Student: What chemical problem does this site pose?

Tutor: The target, an alphaproteobacterial 2-dehydro-3-deoxy-D-gluconate 5-dehydrogenase, presents lysines and aspartates beside small nonpolar patches. Our nanobody must cover that mixed surface while compensating any polar group it takes out of water. All structures and binding effects here come from computer prediction, not from experiments.

Student: Here are the sequences, numbered sequentially along each chain rather than by an antibody scheme.

Target: MTYPAFDLTGKTALVTGGNSGIGLGMAEALARADADICIWGTNEQKNSLASEKLTRHGIKVLALQCDVAVETAVEDAFAKTLDALGQVDAWFCQCRCRRVGQVLR

Starting nanobody, our first reference: QVQLQESGGGLVQAGGSLRLSCAVSGITISDAAMYWYRQAPGKQRELVAIIYRRGHLEYADSAKGRFTISRDNTKNTVYLQMDNLKPEDTAVYYCNARINREDYWGQGTQVTVSS

Predicted complex (target, then binder):
């Protein structure tokens, strides 16, 4: 049985630290629900591998290098995310940057 | 009505070059993020290059140093210059525009690189 709230078609989610571990697991869950995904991570090789995994779900994937501890890098990465994907419906952050858990509709 | 039409594909020997074009109507390309994707038989569609609305460029690792995305706003056309082509570059190449949460796709152009 599929939960209706897990259909995220037409939504875009940003996952910081989404290139490995819990972040990638979260990004994959969102991708299985048909959300488009942007991940930010500091390691380009992990970003590339994560992007390949997420793309298997048939959604649009963007992976950006970003150190979230650096304010100007965050501003630049967010501008690129909006420029490329048009919107962010939810932002998931595993670190100290801001509160997470906004519900995607 | 938004339309994207790719052209410039064909058969080329390894080491050769091709220039793909994507003629766009119905939108102004500087208002959209413009993408090139490719898909080889039996494989997932993969990103090749992006030109952001503000003009920044990004490339997949497989394209860096060999491919160049560009646009000509006066012709409303996006280009992909492909140099030093390899057999693994063989694929259908698709142009894509993302604007206001909408994706528009061309029908694709075949690129075949022989060894």
């Amino acid at each position: 049985m599929t939960y209706p709230a897990f259909d995220l078609t037409g939504k875009t989610a940003l996952v910081t630290g989404g290139n490995s571990g819990i972040g990638l697991g979260m990004a994959e869950a969102l991708a299985r629900a048909d959300a488009d995904i942007c991940i930010w991570g500091t390691n380009e090789q992990k970003n590339s591998l994560a992007s390949e995994k997420l793309t298997r779900h048939g959604i649009k994937v963007l992976a950006l290098q970003c150190d979230v501890a650096v304010e100007t890098a965050v501003e630049d990465a967010f501008a690129k995310t909006l420029d490329a994907l048009g919107q962010v419906d939810a932002w998931f952050c595993q670190c100290r940057c801001r509160r997470v858990g906004q519900v995607l509709r | 009505q938004v339309q994207l039409q790719e052209s410039g594909g064909g058969l080329v020997q390894a080491g050769g070059s091709l220039r793909l074009s994507c003629a766009v109507s119905g939108i102004t390309i500087s208002d959209a993020a413009m993408y090139w994707y490719r898909q080889a038989p039996g494989k997932q569609r993969e990103l090749v290059a992006i030109i952001y609305r503000r003009g920044h460029l990004e490339y997949a690792d497989s394209a860096k140093g060999r491919f160049t995305i560009s646009r000509d706003n006066t012709k409303n056309t996006v280009y992909l210059q492909m140099d030093n082509l390899k057999p693994e570059d063989t694929a259908v190449y698709y142009c894509n525009a993302r604007i206001n949460r909408e994706d528009y796709w061309g029908q694709g152009t075949q690129v075949t690189v022989s060894s």

What does the CDR1 mutation A33K do to the nanobody?

Tutor: It ranks worse. Ala33 rests against the target's Ala84, where a long, charged lysine may not fit. The variant has no reliable pose, so crowding is only an inference.

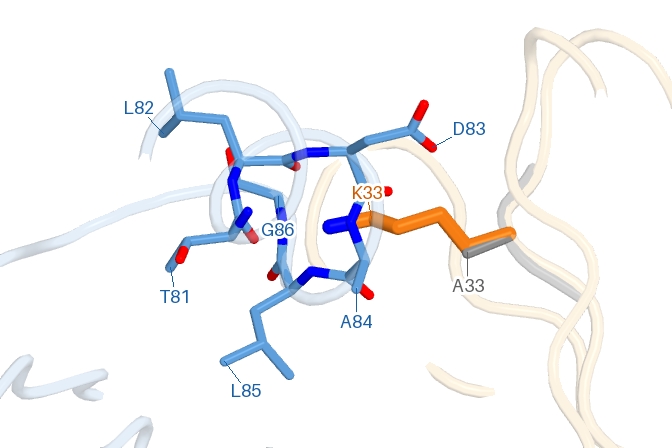
A33K overlaid on the reference pose near the target's Asp83, Ala84 and Leu85, with the old side chain gray, the new orange and target residues blue. Dashes in these pictures mark polar contacts in a single prediction; some don't hold up in repeat predictions, and the text doesn't count them.

Student: And A33N/L57I/D103H?

Tutor: That is predicted to be deleterious, and its placement is uncertain. It enlarges Ala33 and removes the CDR3 carboxylate that pairs with the target's Lys60. Leu57 in CDR2 has no consistent partner, but the blame cannot be divided.

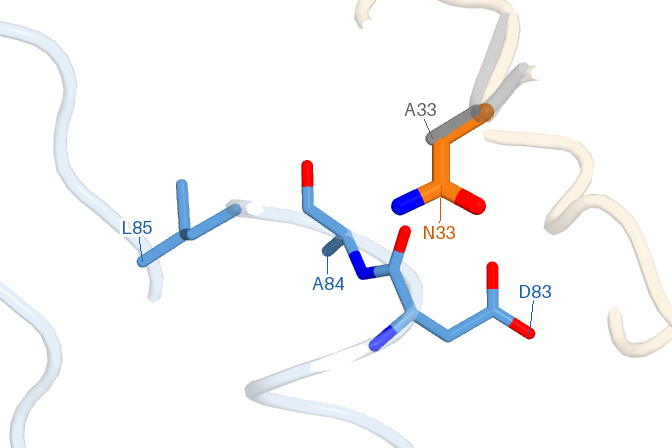
A33N overlaid on the reference pose beside the target's Asp83, Ala84 and Leu85.

Student: What about Y35F, in CDR1?

Tutor: It is predicted to strengthen binding greatly, and becomes the reference. Tyr35 lies against the target's Lys60 and hydrogen bonds to the Ala84 backbone. Phe35 gives up that bond and makes nonpolar contact with both residues. Nearby, the binder's Ala33 shifts from Ala84 to Asp83, gaining a backbone hydrogen bond, and His56 meets the target's Lys80, although the binder's Tyr37 loses its bond to Lys60. Perhaps the hydroxyl prevents a closer fit.

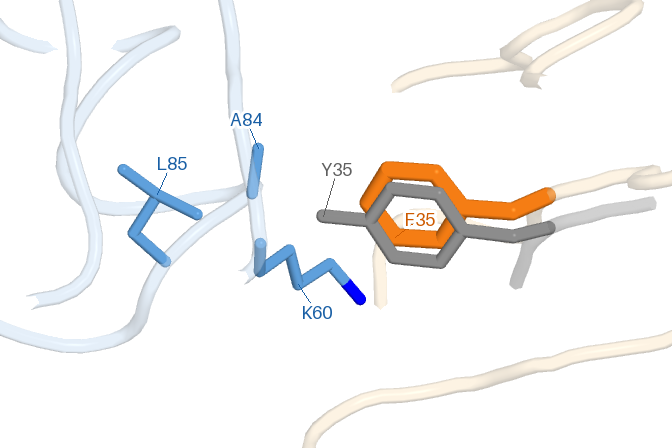
Y35F among the target's Lys60, Ala84 and Leu85.

Student: How does I50T/R53M/R101N compare?

Tutor: It ranks far worse, with no dependable pose. In the reference, Ile50 grazes the target's Leu62, Arg53 in CDR2 forms a salt bridge with its Asp83, and Arg101 in CDR3 hydrogen bonds to its Gln87. Methionine cannot keep the salt bridge, which is one plausible cost.

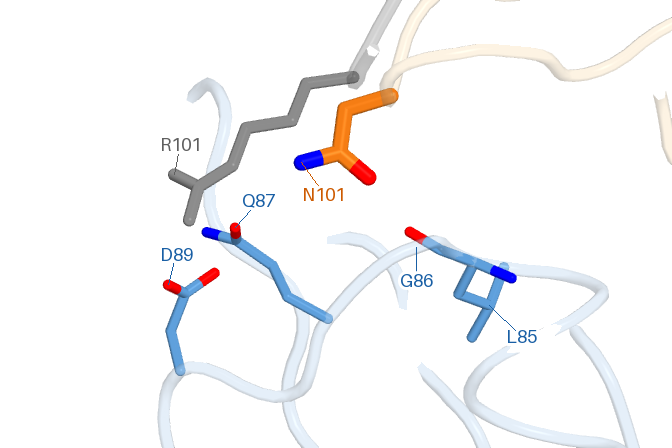
R101N near the target's Leu85, Gly86, Gln87 and Asp89.

Student: And D103I alone?

Tutor: The calculation strongly disfavors it and finds no convincing arrangement. Isoleucine cannot replace the salt bridge from Asp103 to the target's Lys60. That lysine, partly covered by the binder, probably needs a countercharge.

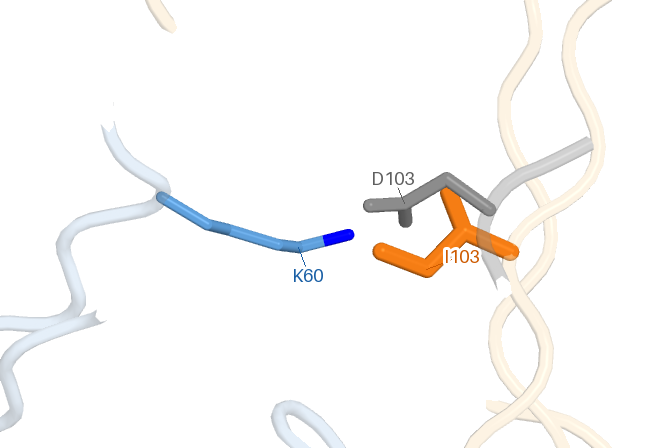
D103I overlaid on the reference pose beside the target's Lys60.

Student: Suppose we make A33K/F35Y/R54N.

Tutor: That is expected to hurt badly. It puts lysine where Ala33 meets the target's Asp83, restores the hydroxyl at 35, and removes the salt bridge from Arg54 in CDR2 to the target's Asp76. No pose is trustworthy, but the first two mutations are each disfavored separately.

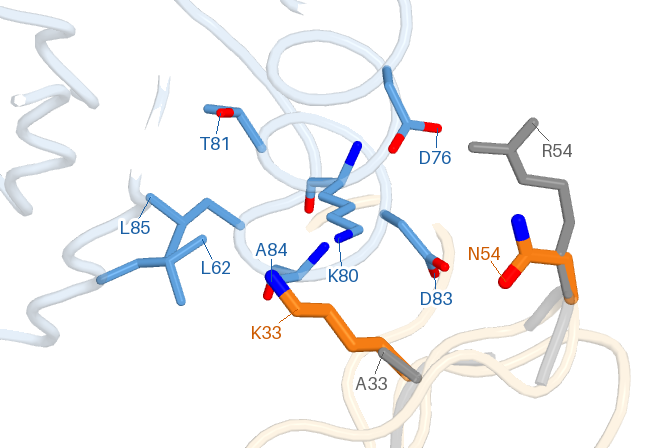
A33K and R54N overlaid on the reference pose near the target's Asp76, Lys80, Asp83 and Ala84.

Student: What happens with Y52W/R98I/D103Q?

Tutor: Binding is predicted to weaken sharply, and the geometry is unresolved. Tyr52 in CDR2 lies along the target's Lys80 and Asp83, where tryptophan needs more room. The CDR3 mutations remove the charges that pair Arg98 with the target's Asp36 and Asp103 with its Lys60. Any of these could contribute.

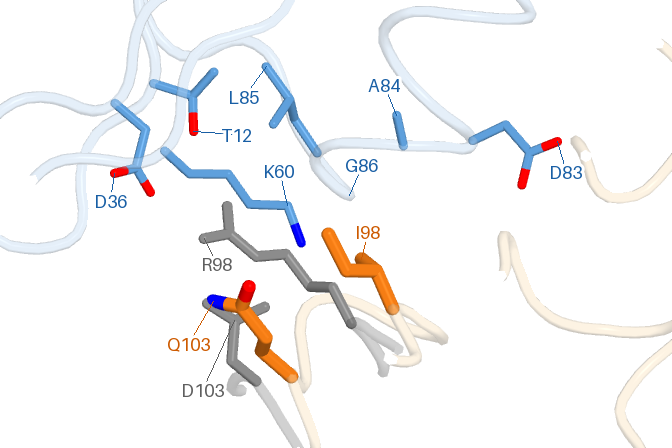
R98I and D103Q overlaid on the reference pose near the target's Asp36, Lys60 and Leu85.

Student: How about F35Q?

Tutor: It ranks much worse and cannot be placed reliably. Phe35 covers the target's Lys60 and Ala84. A lysine's stem is hydrocarbon, like alanine's methyl group, so a polar amide probably suits this patch poorly.

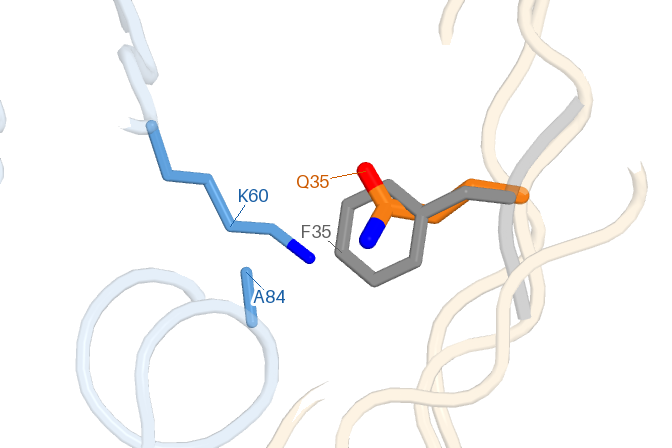
F35Q overlaid on the reference pose beside the target's Lys60 and Ala84.

Student: And R54K/E58Q/R101K?

Tutor: This is predicted to be beneficial, and the new reference carries all three along with Phe35. Glu58 in CDR2 only skims the target's Leu62 and Leu64, whereas Gln58 hydrogen bonds to the Ala63 backbone between them. A neutral amide may sit more comfortably by those leucines than a charge. Lys54 gives up the salt bridge to the target's Asp76 and just brushes Asp83, while Lys101 still touches its Gln87 without the hydrogen bond. Gln58 is an appealing explanation, but no design isolates it.

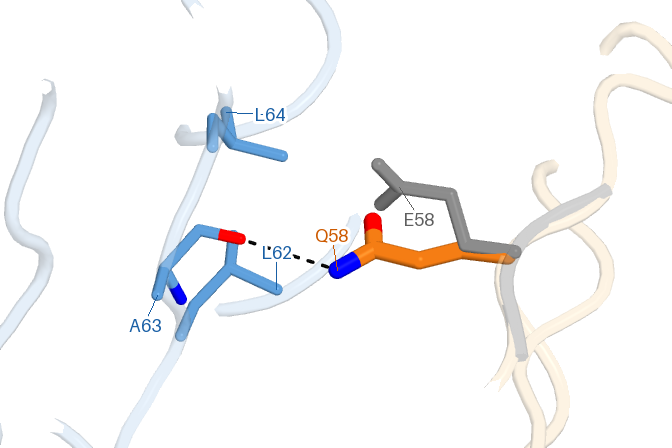
E58Q beside the target's Leu62, Ala63 and Leu64.

Student: What does F35Y/K54R/Q58E give?

Tutor: It is heavily disfavored by the calculation, with no settled pose. The hydroxyl returns by the target's Lys60 and Ala84, and glutamate lacks the amide with which Gln58 can donate a hydrogen bond to the target's Ala63. The effect of restoring Arg54 cannot be separated from these.

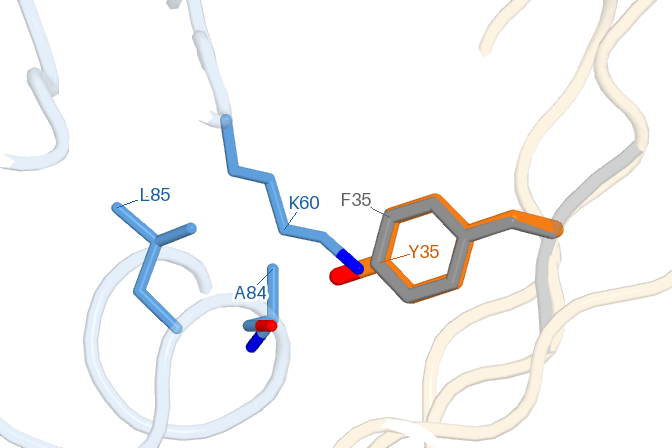
F35Y overlaid on the reference pose near the target's Lys60, Ala84 and Leu85.

Student: And N96R/R98H/D103Y, all in CDR3?

Tutor: They are expected to hurt considerably. Asn96 and Asp103 both engage the target's Lys60, and this design puts a positive charge there while removing the negative one. Histidine also probably falls short of Arg98's partner, the target's Asp36. With the pose uncertain, these remain chemical inferences.

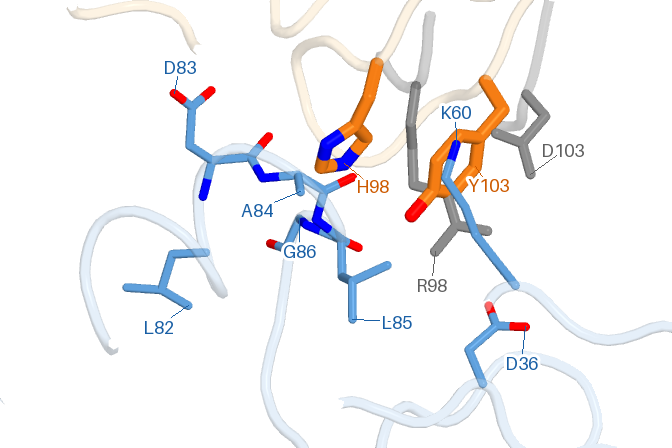
R98H and D103Y overlaid on the reference pose near the target's Asp36, Lys60 and Leu85.

Student: What about H56N/N96S/D103S?

Tutor: It ranks far worse, and no clear binding mode emerges. The serines are polar, but may be too short to reach the target's Lys60, and neither is charged. In CDR2, asparagine also removes the His56 ring that leans on the target's Lys80.

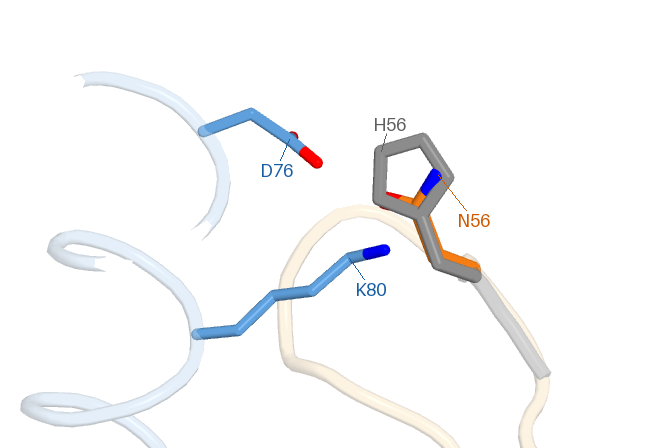
H56N near the target's Asp76 and Lys80.

Student: How does R98Y fare?

Tutor: It is predicted to weaken binding. Arg98 forms a salt bridge with the target's Asp36, hydrogen bonds to its Leu85 backbone, and lies against Leu85 and the like-charged Lys60. Tyr98 keeps the packing and hydrogen bonds to Asp36, but loses the charge pair and backbone bond. The binder's Ala33 and Asp61 also lose hydrogen bonds to the target's Asp83 and Ser48. New contacts from Lys101 to the target's Gly10, Lys11 and Thr12 apparently do not compensate.

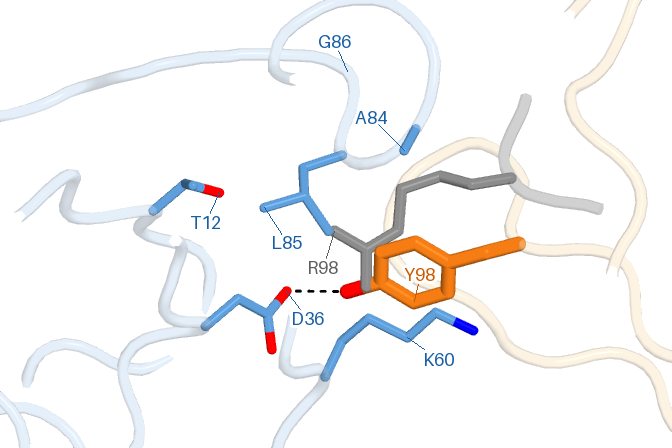
R98Y among the target's Thr12, Asp36, Lys60 and Leu85.

Student: And F35Y/Q58E/R98F?

Tutor: The combination is predicted to be strongly deleterious, leaving the pose in doubt. Phenylalanine at 98 can offer no side-chain hydrogen bond to the target's Asp36 or Leu85. The hydroxyl at 35 and the charge at 58 also return, so the causes are entangled.

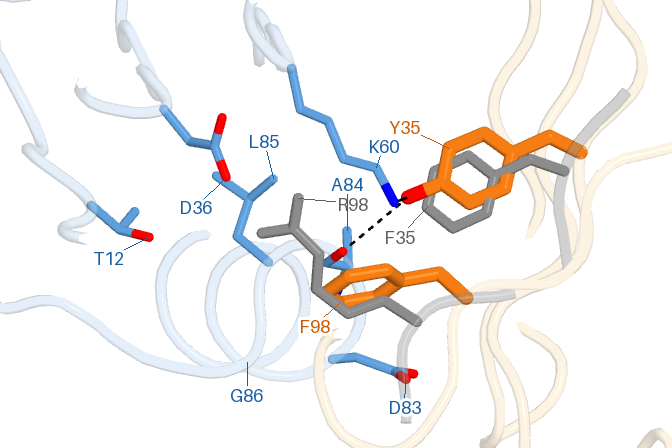
R98F and F35Y near the target's Asp36, Lys60, Ala84 and Leu85.

Student: What about A32S/F35I/R98K?

Tutor: It is predicted to be about neutral, so the reference stays. Ser32 in CDR1, like alanine, only grazes the target's Asp83. Ile35 keeps the target's Ala84 but leaves Lys60, which the binder's Tyr37 and Trp105 now contact. Lys98 loses the salt bridge to the target's Asp36, yet keeps the Leu85 backbone bond, touches Gly86 and hydrogen bonds to Gln87. In this combination, then, neither the ring at 35 nor that salt bridge is essential.

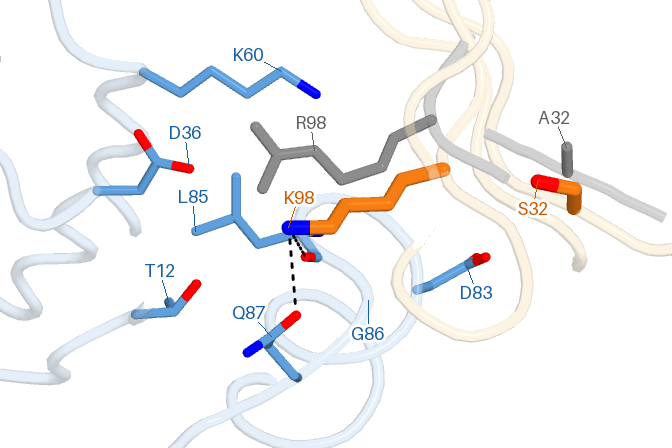
R98K and A32S near the target's Asp36, Asp83, Leu85 and Gln87.

Student: And Y52F/K101D/D103M?

Tutor: The calculation ranks it far worse and cannot position it firmly. Phe52 keeps the ring that meets the target's Lys80 and Asp83 but drops the hydroxyl, and Asp101 reverses the charge beside its Gln87. Met103 cannot pair with the target's Lys60, a loss that may suffice, judging from D103I.

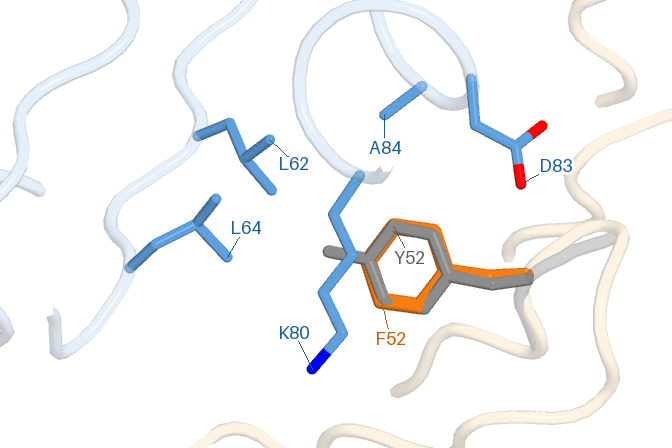
Y52F overlaid on the reference pose near the target's Lys80, Asp83 and Ala84.

Student: What does F35Y do by itself here?

Tutor: It is expected to hurt greatly. Tyr35 still touches the target's Lys60 and regains its hydrogen bond to the Ala84 backbone, but loses the packing against Ala84. The binder's Ala33 and Asp61 lose their bonds to the target's Asp83 and Ser48. A new hydrogen bond can apparently cost more than it gives if it disturbs the surrounding fit.

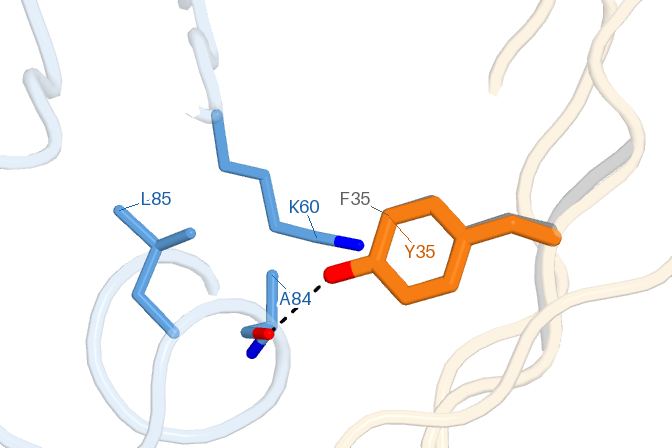
F35Y among the target's Lys60, Ala84 and Leu85.

Student: How about A33N/Q58M/K101R?

Tutor: It is strongly disfavored, with no credible pose. Asparagine may crowd Ala33's close approach to the target's Asp83, and methionine cannot reproduce Gln58's bond to its Ala63. Arg101 contacts the target's Gln87 in earlier references, so it seems a less likely cause.

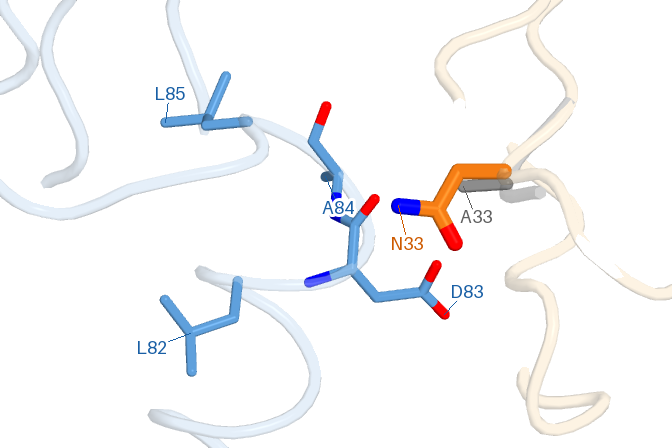
A33N overlaid on the reference pose near the target's Asp83, Ala84 and Leu85.

Student: And R53Y?

Tutor: It is predicted to weaken binding severely. Arg53 holds the target's Asp83 through packing, a backbone hydrogen bond and a salt bridge. The variant's placement is unclear, but tyrosine cannot supply the charge, which probably matters here.

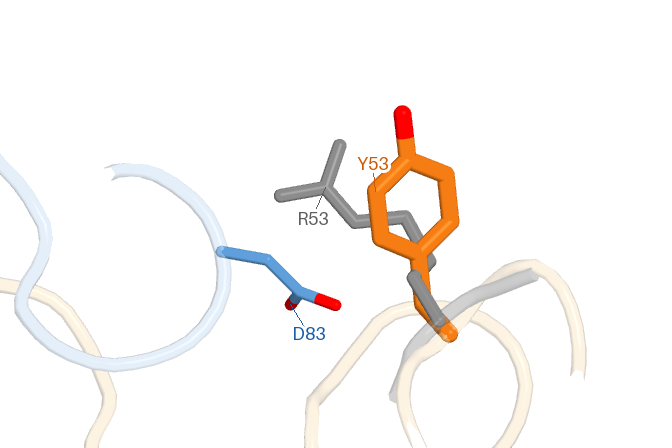
R53Y overlaid on the reference pose beside the target's Asp83.

Student: Which design is best overall?

Tutor: The one carrying Y35F/R54K/E58Q/R101K. It ranks far better than the start, and its predicted interface is moderately confident.

Its sequence: QVQLQESGGGLVQAGGSLRLSCAVSGITISDAAMFWYRQAPGKQRELVAIIYRKGHLQYADSAKGRFTISRDNTKNTVYLQMDNLKPEDTAVYYCNARINKEDYWGQGTQVTVSS

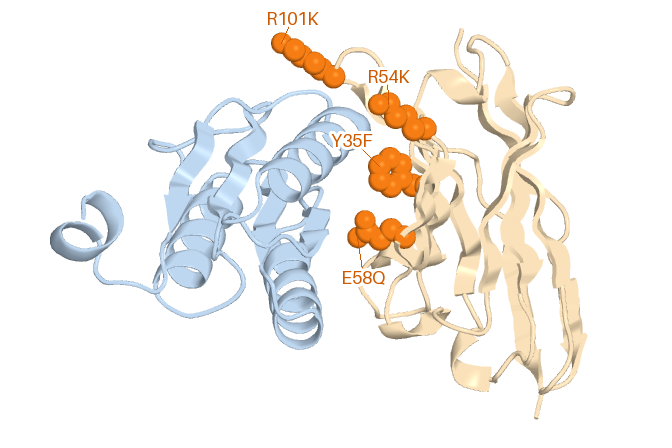
The final complex, with the target pale blue, the binder pale orange and side chains that differ from the start as orange spheres.

Student: So what does this target want from a binder?

Tutor: The predictions favor a nonpolar side chain at binder position 35, with phenylalanine best supported, over the target's Lys60 and Ala84. They favor Asp103 pairing with the target's Lys60, and Arg53 and a small Ala33 against its Asp83. Position 98 suits a long, positive side chain that reaches the target's Leu85 backbone.

The support for Gln58, Lys54 and Lys101 is joint, and Tyr52, His56 and Asn96 make contacts whose individual worth is untested. The calculations argue against tyrosine or glutamine at 35, larger residues at 33, aromatics at 53 or 98, and losing the negative charge at 103.